# Reshaping a minibinder for a Bacteroidota pirin

The target is a pirin family protein from Bacteroidota.

Target sequence: MPFKLYPETARGKADHGWLNARHTFSFSSWHDPEKIHFGVLRVLNDDRIAAGMGFGMHPHDNMEIITIPLSGSVRHRDSMGNEGTIGSGEIQVMSAGSGVTHSEFNASRTDELSLFQIWIFPDTKNVAPRYDQWDYSSKEKNNIWTTLVSPQSVGEGSWIHQDVYLKTGRFDTAETVHIHTRGKGYGLFLMVIEGEINILDQSLGARDAMGIWDEDSIPIQCTKASRLLLIDLPMNT

Starting binder, 69 residues: MILEEYENEDGDKLIFEDSEDDPDLVDVYFVRGDDKVILVAFGPEFLPKMIPYYLDLFNKGVDLIEFQR

Here is the predicted structure of the unmutated complex.
């Protein structure tokens, strides 16, 4: 079977008092040689950030950086002069390109922030840095995938410098959900944000994930109402 | 503006300073030789909590370079 399990319980852990992070792939001081990346997906971190805290100005280059607040809001500032607050139901995209510095911290002085941070290898090095954000919550419909991020040539949702689609959906138990690879050289990374599913004879609960390749069509049975994140990506870096 | 600065016997430093990028924030740095690493940013009302927290780790010799994102 051409899949790999990424159970929530196997994630790298960081606890810095104000930051509780769970790493799907090797990151910071945590290293697992079998979990470096999945295709062009380099980072999928599940972070909780205490009220009033966050990451001060720090640099990136040559990375497509995506932030999805799950609850609460992120405050962002960068060396390009952008600033903004990104709440639950919004998505932020930053192409670091030739270089950018930014800060990202909990916009609330009273409430915890929960978010996913996603890093994707770009298809082109040293592009001009850029920033985008948008509110996808008004487009969400039950039992329908919503495209959050797509390639620049497609331009659905926000775009990045890589042949990647990032999608989310909320599904009840009445329907079989079908996902499809784009064929040879492409894979799918599926995260269960909330709920419970059966897929490829595996049971996945909240924050469990699966990488899939070399399959044309994969049925998903939601055993509970589920919120899913899907990354459709090239397997070659 | 540097608000607090601590140095250990090895010459490492722990620095709390006003953020140049956000007037409402304090930045915390760990410095070892030529390496300067930002650890966290927070509102100044959290200083009474965060100074003892980082100072305790710093005094215990925890390698704070490995704590960065």
């Amino acid at each position: 079977m051409p899949f790999k399990l990424y159970p929530e319980t196997a994630r790298g852990k960081a606890d810095h008092g104000w930051l509780n992070a769970r790493h799907t792939f090797s990151f910071s001081s945590w290293h697992d040689p079998e979990k470096i990346h999945f295709g062009v997906l380099r980072v999928l971190n599940d972070d909780r950030i205490a009220a009033g805290m966050g990451f001060g100005m720090h640099p990136h280059d040559n990375m497509e950086i995506i932030t999805i607040p799950l609850s609460g809001s992120v405050r962002h500032r960068d060396s390009m002069g952008n600033e903004g607050t990104i709440g639950s139901g919004e998505i932020q995209v930053m192409s670091a390109g030739s270089g950018v510095t930014h800060s990202e911290f909990n916009a609330s002085r009273t409430d915890e922030l929960s978010l996913f941070q996603i890093w994707i290898f770009p298809d082109t090095k040293n592009v001009a840095p850029r920033y985008d954000q948008w509110d996808y919550s008004s487009k969400e419909k039950n039992n329908i995938w919503t495209t959050l991020v797509s390639p620049q040539s497609v331009g659905e949702g926000s775009w990045i410098h890589q042949d990647v689609y990032l999608k989310t959906g909320r599904f009840d138990t009445a329907e079989t959900v079908h996902i499809h690879t784009r064929g040879k050289g492409y894979g799918l990374f599926l995260m269960v944000i909330e709920g419970e599913i059966n897929i490829l004879d595996q049971s996945l609960g909240a924050r469990d994930a699966m990488g899939i390749w070399d399959e044309d069509s994969i049925p998903i049975q939601c055993t509970k109402a589920s919120r899913l994140l899907l990354i459709d990506l090239p397997m070659n870096t | 503006m540097i608000l607090e600065e601590y140095e250990n016997e090895d010459g490492d430093k722990l620095i709390f300073e006003d953020s140049e990028d956000d007037p409402d924030l304090v930045d915390v740095y760990f410095v070892r030789g030529d390496d300067k690493v930002i650890l966290v940013a927070f509102g100044p009302e959290f200083l009474p909590k965060m100074i003892p927290y980082y100072l305790d780790l710093f005094n215990k010799g925890v390698d704070l370079i490995e704590f960065q994102r």

Nothing here was tested at the bench: all structures and all effects on binding are a model's predictions.

## The binder's fourth strand

The first mutant combines two swaps, A41P and G43D. Binder A41, in the fourth strand, forms a backbone hydrogen bond with target G54, and G43, in the loop just beyond, does the same with target G52. The predicted effect is strongly negative, and the starting design remains the current lead.

The model cannot place this mutant reliably on the target, so its contacts are unknown. Proline lacks an amide hydrogen and restricts the backbone, which could spoil the pairing between the chains. Aspartate also brings a new charge, however, and the two effects cannot be separated.

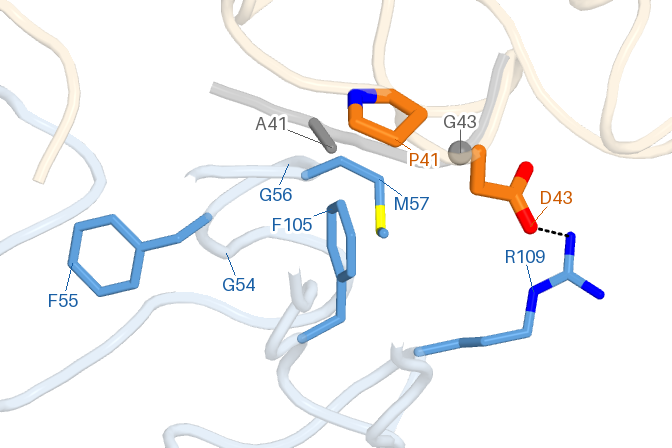
Swaps A41P and G43D near target G54, F55, G56, M57, F105 and R109, with old side chains in gray, new ones in orange and target residues in blue. Dashes in these pictures mark polar contacts in a single prediction; the text counts only contacts that most of the models share.

L39E changes a leucine in the same strand that only grazes target W18. This mutant underperforms in silico and is set aside. The glutamate makes faint contact with target F55, G56, M57 and H58, while neighboring binder I38 loses its hold on G56. A charge with no clear partner may unsettle this end of the strand.

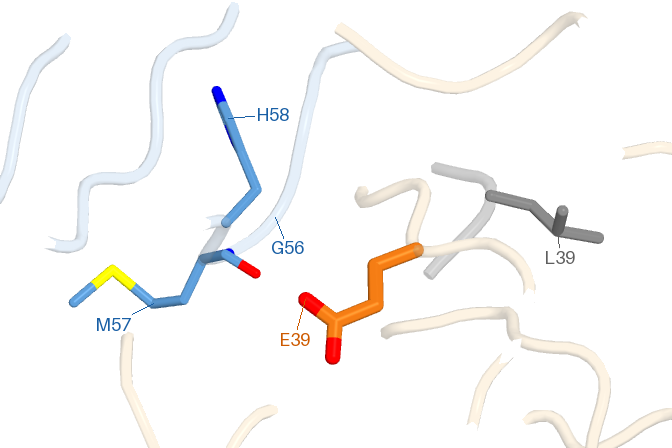
The L39E swap beside target G56, M57 and H58.

The next mutant pairs V40M with A41P. Binder V40 rests against target W18 and M53, next to the backbone bond between A41 and target G54. The calculation heavily disfavors the pair, and neither swap is kept.

Again, no dependable binding arrangement emerges. Proline at 41 is common to both mutants that have behaved this way, which makes it the natural suspect. The result says little about methionine at 40 by itself.

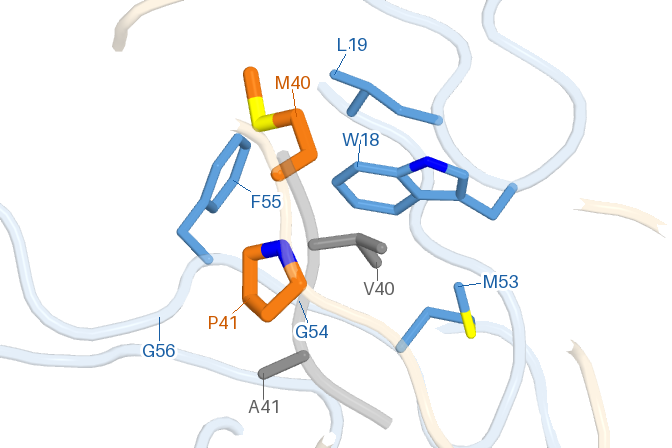
V40M and A41P with target W18, L19, M53, G54, F55 and G56.

## Around target H16 and W18

In the binder's C-terminal loop, F67 lies against target H16, and F67W enlarges its ring system. The predicted effect is neutral, so phenylalanine stays. Tryptophan meets the same histidine and finds no additional partner, suggesting that either aromatic side chain serves here.

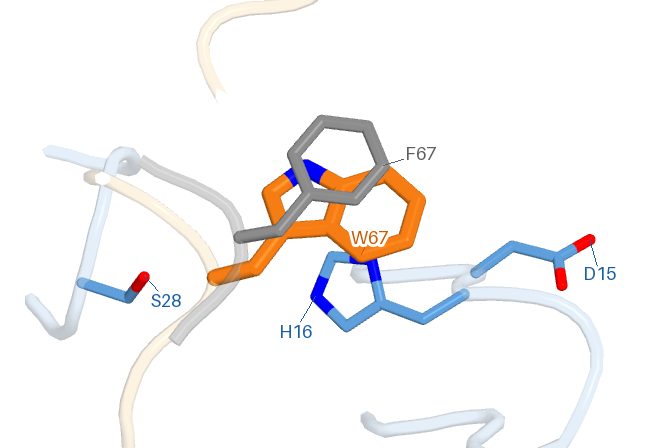
F67W alongside target D15, H16 and S28.

M50D places an acid in the binder's helix, where the methionine nestles against target W18 and M53. In silico, the mutant underperforms the current lead by a wide margin and is dropped.

The model finds no convincing way to dock it. Because this swap is made alone, the loss can be assigned to position 50. Aspartate is short, charged and costly to strip of water, so it probably cannot replace methionine against these largely nonpolar side chains. It is also less suited to a helix.

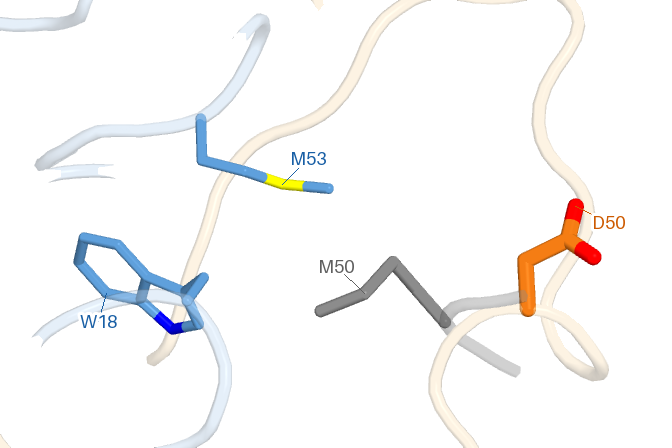
M50D near target W18 and M53, with the mutant superimposed on the earlier design's pose.

## The region of target R77, F105 and R109

D21T and A41R are tried together. Binder D21, in a loop, contacts target M57 and hydrogen-bonds through its backbone to target R77, while A41 pairs with target G54. The predicted effect is sharply negative, leaving the current lead in place.

The resulting complex is too uncertain to interpret. A long, charged arginine might crowd the paired backbones, or threonine might disturb the loop. Every mutant that replaces A41 has fared badly, although each also carries a second swap.

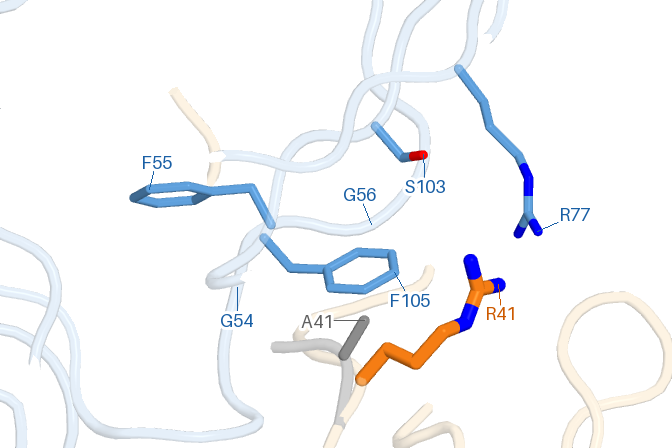
A41R among target G54, F55, G56, R77, S103 and F105.

G43L adds a side chain to the loop glycine whose backbone bonds to target G52. This mutant greatly outperforms the starting design in silico and becomes the current lead.

The backbone bond survives, and the leucine now fits against target G52, F105 and R109. It probably covers surface that glycine leaves bare: both an aromatic ring and the hydrocarbon stem of an arginine make good neighbors for leucine. The binder thus adds nonpolar contact without giving up its existing bond.

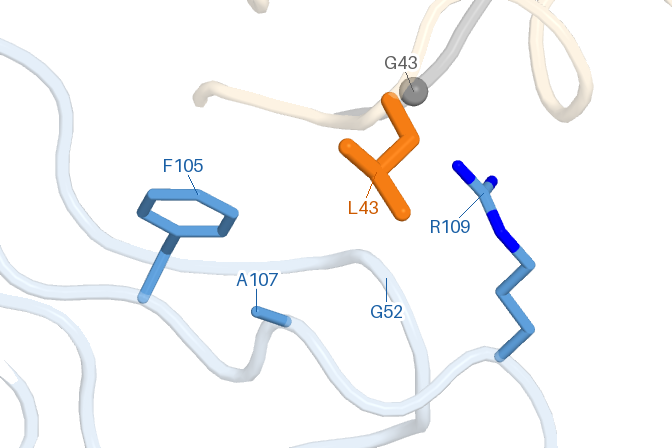
G43L with target G52, F105, A107 and R109.

D22E lengthens a loop aspartate that lies against target R77 and forms a salt bridge with it. The swap is favored by the calculation and joins L43 in the current lead.

The glutamate still touches R77, but its salt bridge is now with target R75, and it adds a hydrogen bond to target S103. The charge is unchanged, so the likely advantage is reach. An extra methylene lets the carboxylate find a different set of polar partners.

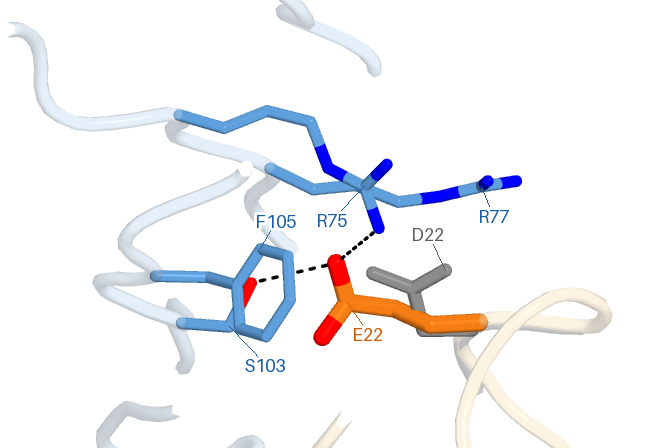
D22E facing target R75, R77, S103 and F105.

Near the start of the binder's helix, E45 forms a salt bridge with target R109. E45S replaces it with a short, neutral side chain. The mutant falls far behind the current lead in silico, and glutamate is retained.

Serine still hydrogen-bonds to R109, but the charge pairing is gone, and binder L43 loses contact with target F105. The salt bridge may therefore help seat the nearby leucine as well as attract the arginine.

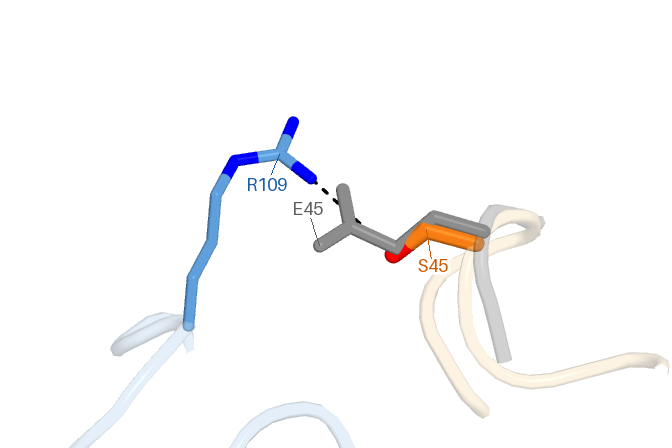
E45S opposite target R109.

Another mutant combines L39P with L43I. The starting design's L39 only brushes target W18, whereas L43 bonds to the backbone of G52 and contacts G52, F105 and R109. The calculation disfavors this combination, so both leucines stay.

P39 gains a backbone hydrogen bond and close contact with target G56. I43 keeps G52 and R109 but no longer reaches F105, perhaps because isoleucine branches closer to the backbone. Elsewhere, binder E22 gains a salt bridge with R77 and loses its bond to S103, and binder D24 loses a salt bridge with R75. Binder I38 shifts from target G56 to H58, and F67 picks up target W18. Losing F105 is a plausible cost, but so broad a rearrangement cannot be attributed to either swap alone.

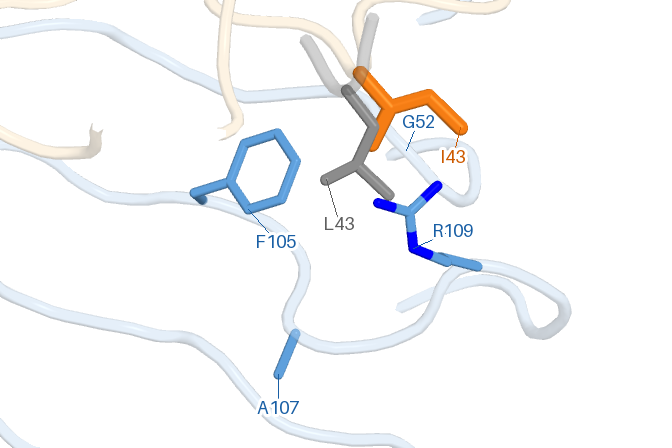
L43I beside target G52, F105, A107 and R109.

## The binder's tail and strand side chains

R69D reverses the side-chain charge of the binder's C-terminal residue. In the current lead, R69 forms salt bridges with target D47 and E104, hydrogen-bonds to Q117, and lies against F55, H58, E104 and Q117. The predicted effect is negative, and the swap is not adopted.

Aspartate leaves this site and makes only a backbone hydrogen bond to target S28, while binder F67 gains a backbone bond to target H16. A site lined with acids suits a long cation and would be expected to repel aspartate. The new bonds apparently do not compensate.

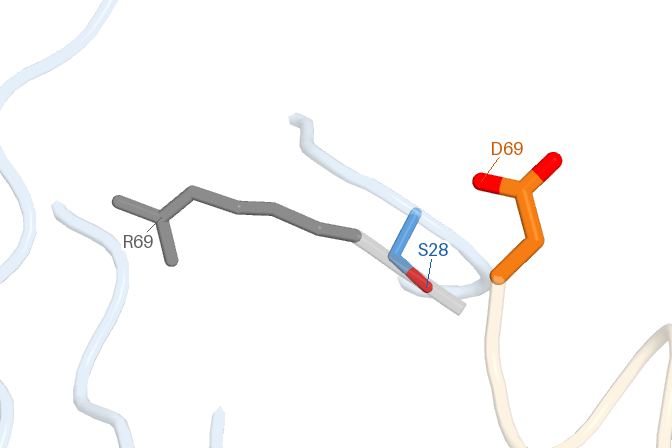
R69D near target S28, with the previous binder superimposed on the new pose.

V40M and F42M put methionines on the same face of the fourth strand. In the current lead, binder V40 touches target W18, and F42 touches target M53. Together the swaps outperform that design in silico, and both are carried forward.

M40 spans W18 and M53, while M42 makes only light contact with target G52, M53 and F105. The longer side chain at 40 may take over the coverage of M53, though neither swap is tested alone. The result also strengthens the suspicion that proline caused the trouble in the earlier V40M and A41P mutant.

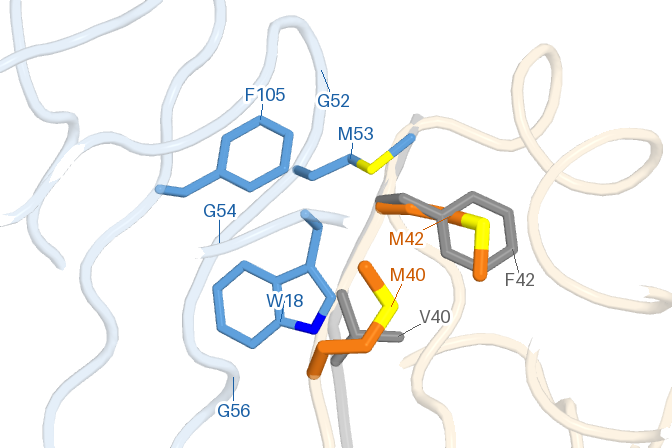
V40M and F42M with target W18, G52, M53, G54, G56 and F105.

## Loop contacts around the interface

Binder D24 forms a salt bridge with target R75, and D24E extends this loop residue. The calculation shows no real preference, so the current lead keeps aspartate.

E24 has no lasting contact with the target. Meanwhile, binder E22 gains a salt bridge with R77 and binder E66 touches target S29. These gains may offset the loss, or the bridge from position 24 may simply contribute little.

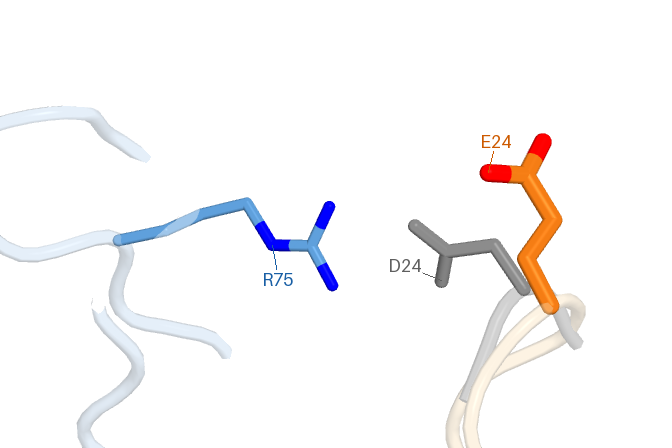
D24E near target R75.

Q68D introduces an acid into the tail, at a glutamine that just skims target S28. The mutant performs on a par with the current lead in silico and is not taken up. Aspartate has only glancing contact with target F27 and S28, which suggests that this side chain has little part in the interface.

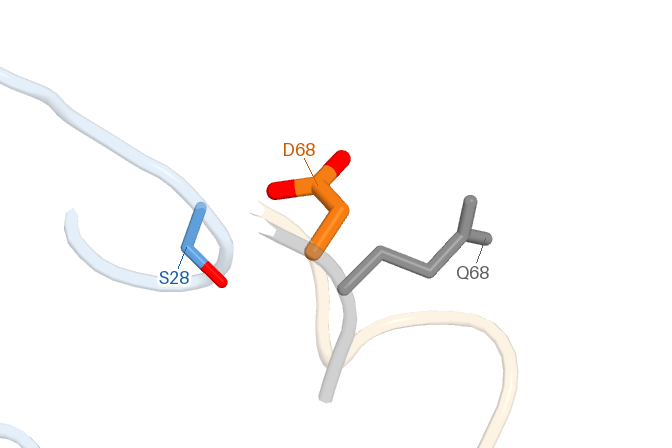
Q68D next to target S28.

L25E and L43G replace two binder loop leucines that both touch target F105. L43 also contacts G52 and R109 and bonds to the G52 backbone. The predicted effect is strongly negative, and the current lead stands.

E25 remains against F105 and forms a salt bridge with R75, while binder D24 loses its own bridge to that arginine. G43 retains only the backbone bond. Binder E22 gains a salt bridge with R77 and A41 now touches F105, evidently without making up the difference. Since G43L alone gave a large predicted gain, its reversal probably explains much of the loss. The separate effect of L25E is unknown.

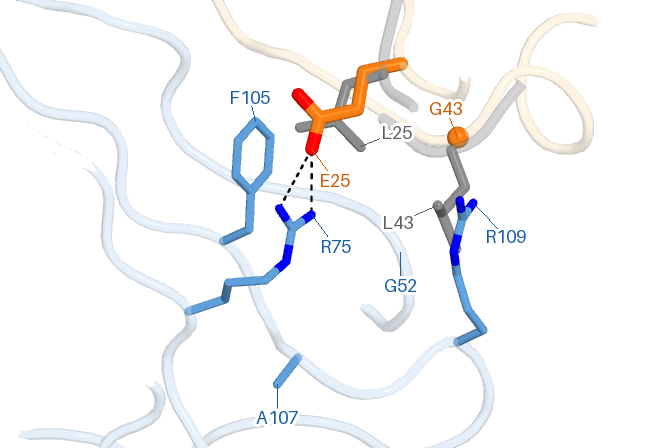
L43G and L25E with target G52, R75, F105, A107 and R109.

## What the target wants from a binder

The best design overall carries D22E, V40M, F42M and G43L. It far outperforms the starting design in silico, and the model is confident in its interface.

Final sequence: MILEEYENEDGDKLIFEDSEDEPDLVDVYFVRGDDKVILMAMLPEFLPKMIPYYLDLFNKGVDLIEFQR

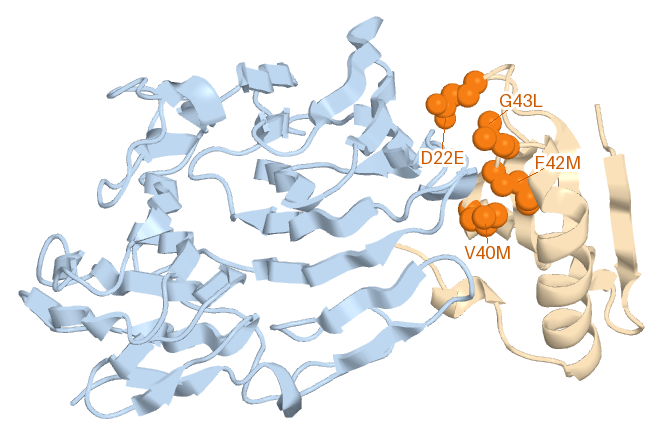
The whole final complex, with the target in pale blue, the binder in pale orange and the side chains that differ from the start as orange spheres.

The predictions favor a binder that pairs its backbone with target G52 and G54, through positions 43 and 41, and surrounds that pairing with nonpolar side chains. Leucine at 43, reaching target F105 and R109, gives the clearest gain. Methionines at 40 and 50 cover target W18 and M53, with the support for M40 coming jointly with M42. Either phenylalanine or tryptophan at 67 suits target H16. Binder F46, Y53 and Y54 also contact the target but are never varied.

Around this core, the calculation favors complementary charges with enough reach: glutamate at 22 for target R75 and S103, glutamate at 45 for R109, and arginine at 69 for D47 and E104. Positions 24 and 68 tolerate the swaps tried.

The predictions argue against acids at 39, 50 and 69, serine at 45, and a return to glycine at 43. Alanine is the prudent choice at 41, where proline and arginine appear only in strongly disfavored double mutants.